Side-chain choices in a minibinder against a DUF995 protein

The surface covered by this 77-residue minibinder consisted of several strands, their connecting loops and a neighbouring helical stretch rich in aromatic residues. It belonged to a DUF995 domain-containing protein from Hyphomicrobiales. Nothing was measured at the bench: all structures and effects on binding were computed.

Target sequence: MRTTILWLAFVACIPCAHAQANPSAITLDQLFNICESRSVSESASRGEQLGWQRLSEAEFDEWRSAFVNYNGGSVEVIGWRRGEPERSDSLSFWVAEGPNGHKACYYSASDAAGLLEALSQRIGKPDSLDKNEVVISAHWKTGSSEVYYSQAGAGALVNISSPD

Starting binder sequence: QYLSLDTPDDKRKFIKLILDFRKRNKENPIDFYKSVDFVIEQYRPALSEEKAEKIRKNVKKFDTDEELVEFLEEQLK

Folding the sequences together gives this model.
Amino acid sequence: MRTTILWLAFVACIPCAHAQANPSAITLDQLFNICESRSVSESASRGEQLGWQRLSEAEFDEWRSAFVNYNGGSVEVIGWRRGEPERSDSLSFWVAEGPNGHKACYYSASDAAGLLEALSQRIGKPDSLDKNEVVISAHWKTGSSEVYYSQAGAGALVNISSPD
Amino acid sequence: QYLSLDTPDDKRKFIKLILDFRKRNKENPIDFYKSVDFVIEQYRPALSEEKAEKIRKNVKKFDTDEELVEFLEEQLK
């Protein structure tokens, strides 16, 4: 009986799944590459490779107003989002000019698994590490840059900042 | 795994977490509001959509930590 033929031809139709809006999670190499950009236009080029949804200028209107009201000067900002609204990852990068000039990223991860360990492997032992019943917090000073990590439940936030 | 709000101690921890993010994000109030969204997501099954929305909308209105704590305590009753 030789009528049992395994046809893998349907596997070739699965490349059409590459057209689905299901981008990969960010790697730490990608995160730091974007966050170490010199300008928003440089970060835009680097962030485009994520395949995430670019946030519109209008989505930052309130953010820019609050930022300038609080810090003075001016700010330029760009951001991206991955996934469903209730389970999204997000990243923003900005360059601030004036009395409080700096560059920074704000990264929100829906899945914190392994992230603290990976950050520690990349940038070393945290200068402070605090664990309490609700949050794990870590802080690194690396040269002129600072990294803050906060983990609660399944998610994490990462702030990366440096002087401009 | 989501966090719980079953006990008075759970509620104290929730409030403490919100205050910690407020302190960390004093440089830009909008980043604090995004952190509040993040916190709410970690407690999703324990907060009704109505309470979660009320917290999101009103966290902006408080000038002091004391006012914010009072508001949060009321929501968690």

In the starting design, the binder's first helix lay along target residues E133 to S137 and reached S150 and L157. Its second helix ran from the target's W63 and Y70, past Y106, to the turn around G155. Each variant carried a mutation in the reference, meaning the best design so far, and was compared with it.

Mutating K to S at position 34, in the second helix, was predicted to stabilize the complex. The lysine had only grazed target W63, S92 and Y106, whereas the serine packed against Y106 and hydrogen-bonded to it through the backbone. The binder shifted, and its Y2, K16 and L17 gained contacts with target E86, N132 and A152, respectively. A shorter side chain may have let the helix settle closer. This variant became the reference.

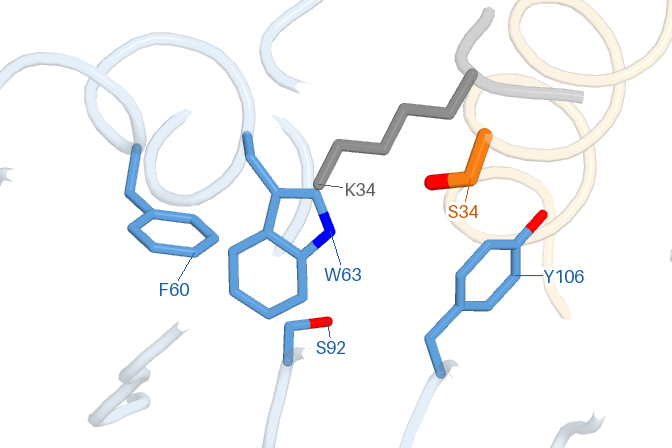
K to S at position 34, with the old side chain in gray, the new one in orange and target F60, W63, S92 and Y106 in blue. These views use one predicted model apiece and draw its polar contacts as dashes; the text goes by what most predictions agree on, which may be fewer bonds.

The variant with E to L at position 27, in the loop between the first two helices, ranked worse. The glutamate's backbone had hydrogen-bonded to target Y70, but leucine merely brushed Y70 and N71, and the contacts just gained by binder Y2, K16 and L17 disappeared. A hydrophobic side chain probably found little to bury itself against here.

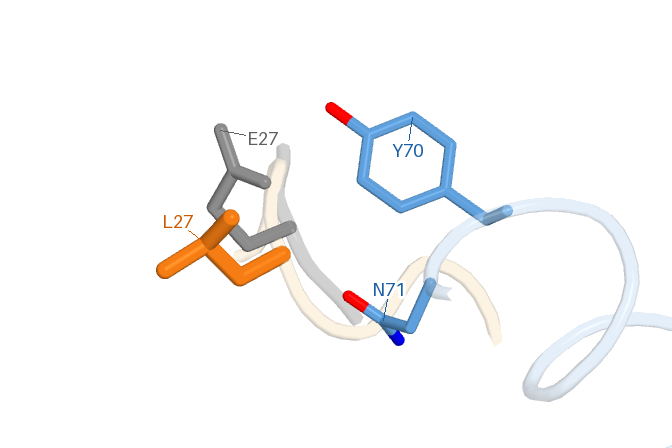
E to L at position 27 beside target Y70 and N71, with the old binder laid onto the new pose.

Changing S to A at position 35, in the second helix, left the ranking essentially unchanged. Alanine made only slight contact with target L157. Backbone hydrogen bonds from binder positions 34 and 35 to target Y106 were lost, as was the packing of binder F21 on L157, apparently at little net cost. The reference kept its serine.

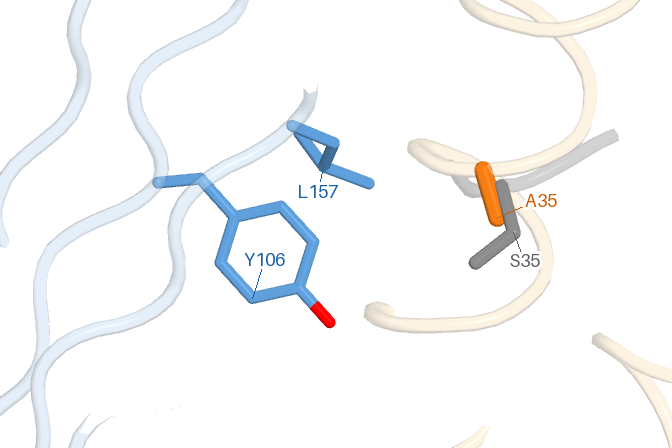
S to A at position 35, with target Y106 and L157.

The mutation F to N at position 21, in the first helix, was predicted to destabilize the complex greatly. The ring had rested on target S150 and L157, while asparagine held no lasting contact. The binder moved, gaining contacts near its N terminus but losing packing by its K16 and L17. A small polar amide presumably could not replace the ring's broad nonpolar face.

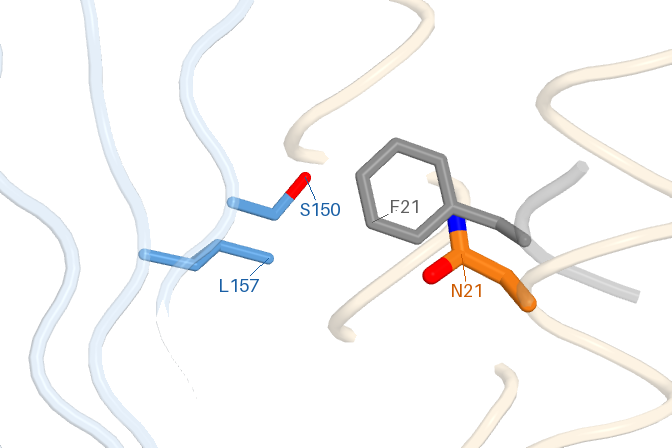
F to N at position 21, with target S150 and L157.

With Q to V at position 42, in the second helix, the design ranked worse. Both residues packed against target A152, but only glutamine hydrogen-bonded to the backbone of target G155, and the pose shifted with valine. The position seemed to need the reach and polar tip of the amide.

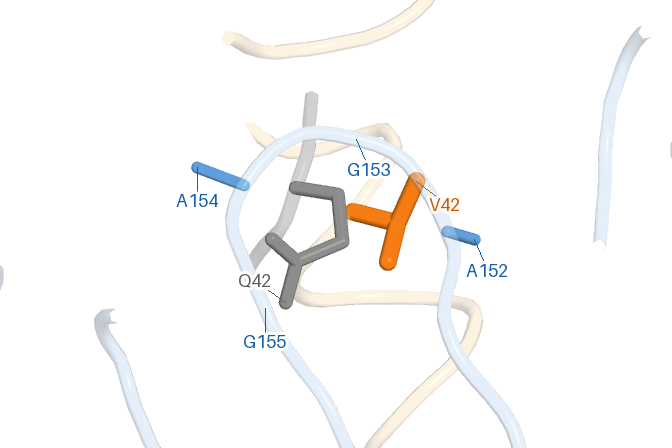
Q to V at position 42, with target A152, G153, A154 and G155.

A change of K to W at position 16, in the first helix, was predicted to destabilize the complex. Lysine had lain against target N132 and V134; tryptophan lay against N132 and V135. Binder R44 gained a hydrogen bond to the backbone of target P85, but binder D20 lost one to N132, perhaps because the bulky indole disturbed its surroundings.

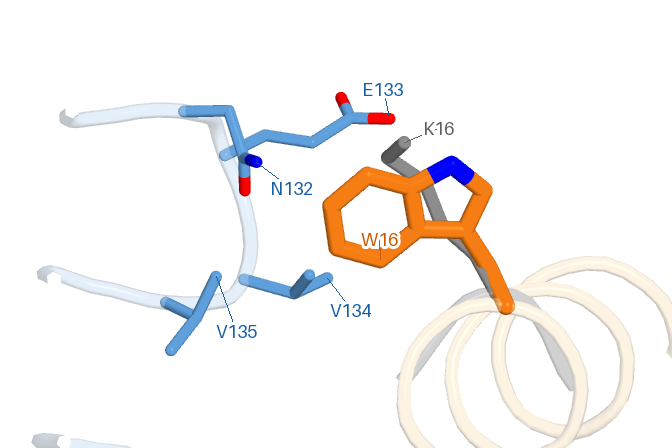
K to W at position 16, with target N132, E133, V134 and V135.

The mutation K to T at position 16 ranked about level with the reference and was not kept. Threonine had no persistent target contact, which suggested that the lysine's packing contributed little, and that tryptophan had suffered more from its own bulk than from the absence of lysine.

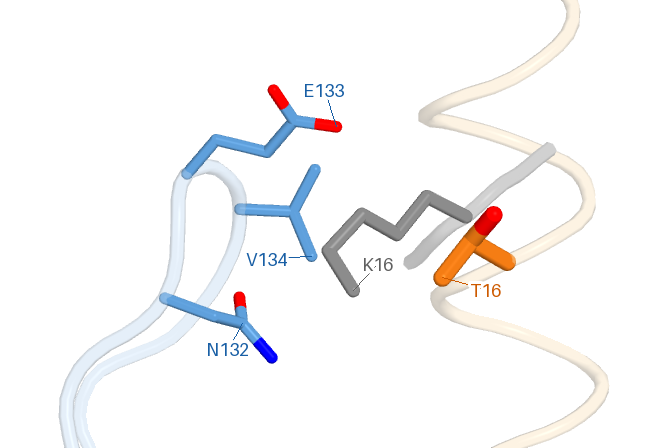
K to T at position 16, with target N132, E133 and V134.

At the binder's N terminus, Q to F at position 1 ranked worse. Glutamine had skimmed target A154. Phenylalanine packed against target G153, while binder L17 lost its contact with target A152. New packing at a chain end may have been a poor exchange for packing by a helix.

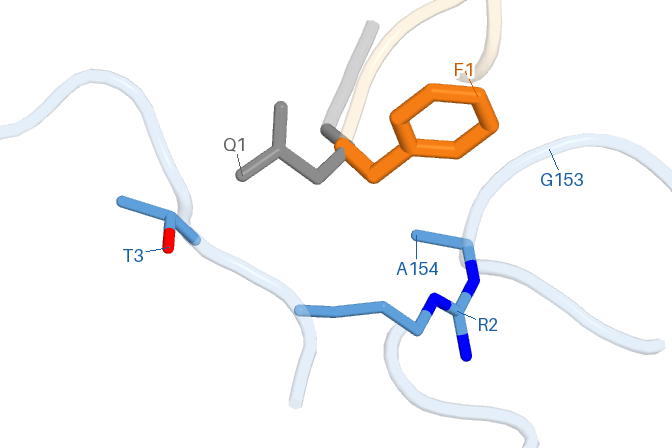
Q to F at position 1, with target R2, T3, G153 and A154.

In the same terminal loop, Y to I at position 2 was predicted to destabilize the complex. Tyrosine had hydrogen-bonded to the backbone of target E86, whereas isoleucine, lacking a hydroxyl, found no regular partner. In the shifted pose, binder K16 and L17 lost packing, and target E133 gained a salt bridge with binder K13 but also lay near the like-charged binder D9. The tyrosine probably helped hold the binder in register.

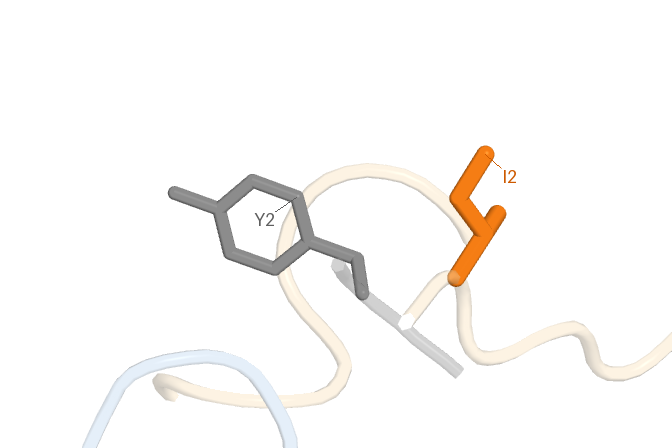
Y to I at position 2, with the old binder laid onto the new pose and no target residue near enough to draw.

The variant carrying S to L at position 35 ranked worse. The backbone hydrogen bond to target Y106 gave way to glancing contacts with Y106 and L157, and binder F21 again came off L157. Since alanine had tolerated similar losses, leucine's size was the likelier cause.

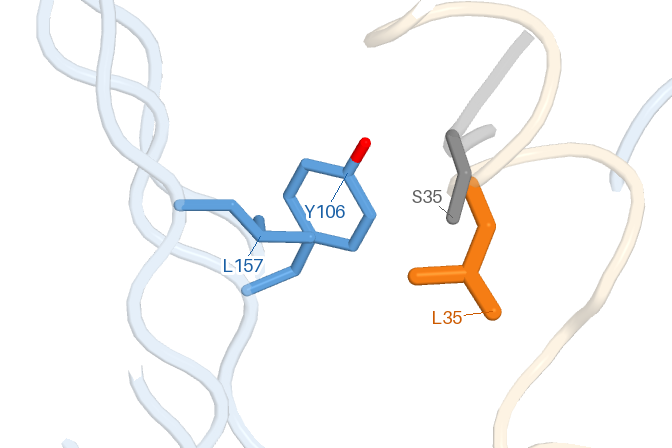
S to L at position 35, with target Y106 and L157.

Mutating F to L at position 38, in the second helix, was predicted to destabilize the complex severely. Phenylalanine had nestled against target A152, G155, A156 and L157, where small side chains leave room for a flat ring. The leucine variant could not be placed reliably on the target, so its contacts could not be interpreted.

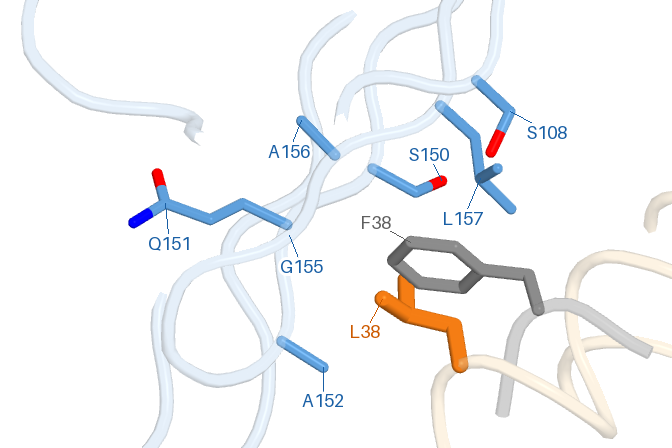
F to L at position 38, with target residues including A152, G155, A156 and L157.

The change F to Y at position 38 ranked far worse. Tyrosine left the phenylalanine's site for target Y106, and the displaced binder lost contacts made by its Y2, L3 and L17. Together with the leucine result, this suggested a site suited to a flat nonpolar ring, with no room or partner for a hydroxyl.

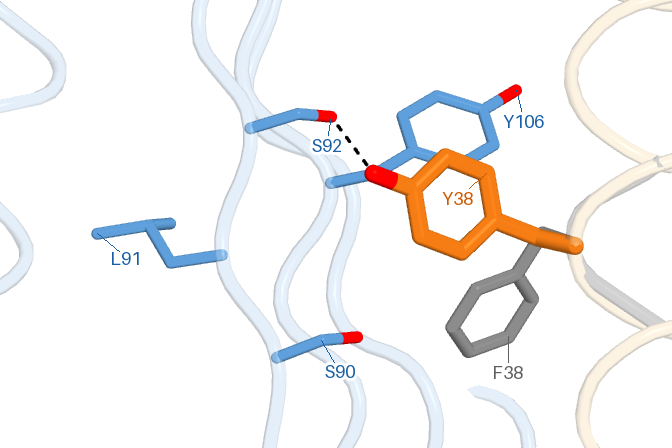
F to Y at position 38, with target S90, L91, S92 and Y106 and the old binder laid onto the new pose.

In the first helix, R to N at position 12 ranked worse. Arginine had formed a salt bridge with target E133, while the shorter, neutral asparagine made no sustained contact. Binder K16 and D20 also lost hold of target N132, so the charge pair may have steadied this part of the helix.

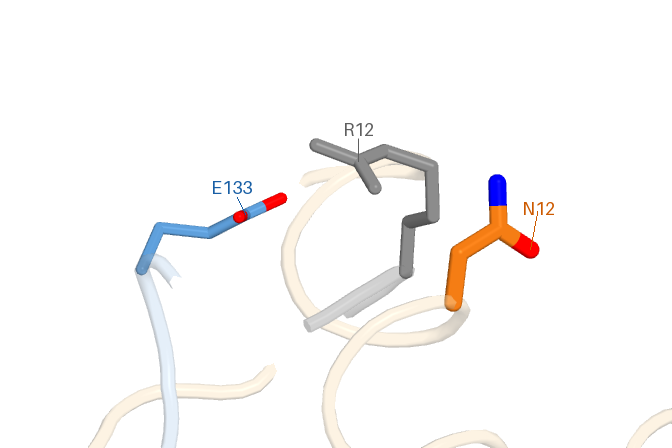
R to N at position 12, with target E133.

The mutation K to L at position 60, in a binder loop, was predicted to stabilize the complex greatly. Lysine had made no consistent contact, but leucine packed against target Y70, plausibly covering an aromatic surface that suited a hydrocarbon side chain. Binder Y33 gained packing on target W63, and binder D31 took over backbone hydrogen bonding to target Y106 from S34 and S35, while binder K16 left target N132. This variant became the reference.

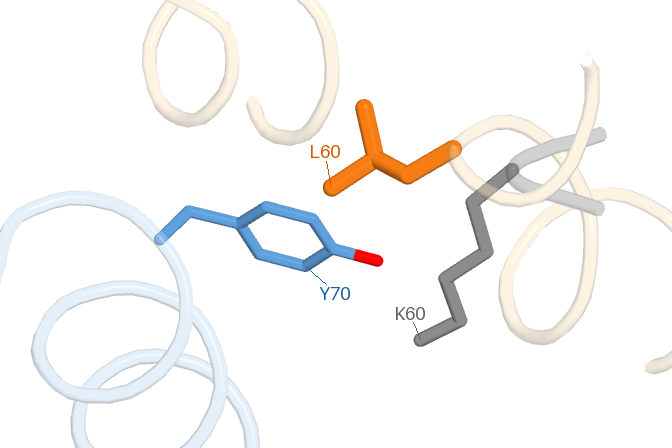
K to L at position 60, with target Y70.

With E to N at position 27, the design ranked better and replaced the reference. Once binder L60 was present, the glutamate had no steady partner, whereas asparagine made a backbone hydrogen bond to target N100. Binder N28 and D31 gained hydrogen bonds to target N71 and Y106, respectively, although binder L17 lost contact with target V134. Because the bond at position 27 used the backbone, asparagine may have acted through the shape of the loop.

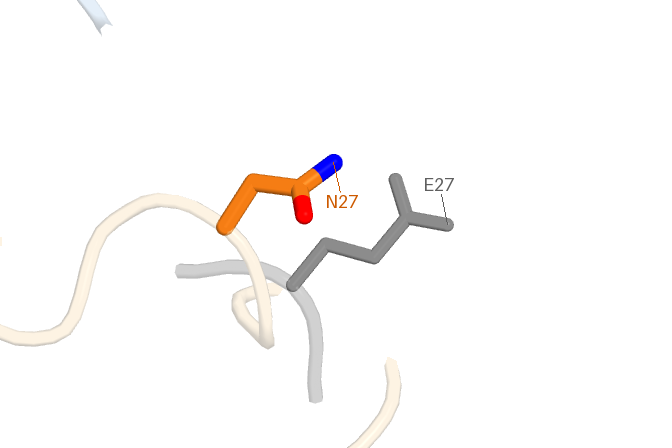
E to N at position 27, with no target residue near enough to draw.

The best design combined K to S at position 34, K to L at position 60 and E to N at position 27. It ranked far better than the start, and its interface was predicted with confidence.

Final binder sequence: QYLSLDTPDDKRKFIKLILDFRKRNKNNPIDFYSSVDFVIEQYRPALSEEKAEKIRKNVLKFDTDEELVEFLEEQLK

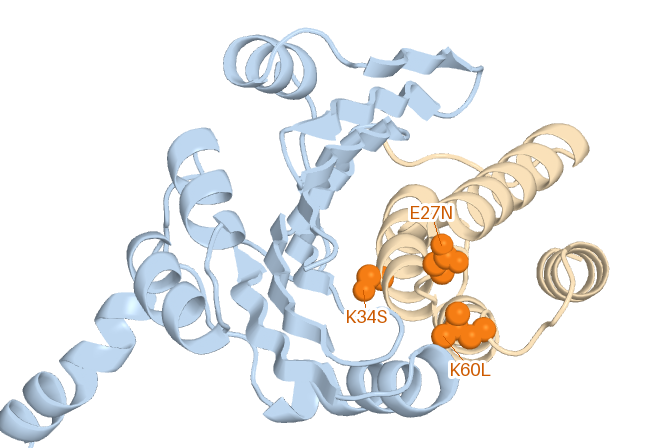
The whole final complex, with the target in pale blue, the binder in pale orange and side chains that differ from the start as orange spheres.

Against this target, the predictions most strongly favored nonpolar anchors: binder F38 on target A152 and G155 to L157, binder F21 on target S150 and L157, and binder L60 on target Y70. Around these, they favored polar groups able to reach the target's backbone, binder Y2 at E86 and binder Q42 at G155. They also preferred a small serine at binder position 34, asparagine at 27 and arginine at 12, although in the final complex it was binder K13 that paired with target E133.

Binder positions 16 and 35 tolerated the small residues tried, but tryptophan at 16 and leucine at 35 were disfavored, as were phenylalanine at 1, isoleucine at 2, leucine at 27 and valine at 42. Added hydrophobicity was thus predicted to help only where leucine at 60 met target Y70. Above all, the predictions argued against replacing the phenylalanines at 21 and 38, in the latter case even with tyrosine.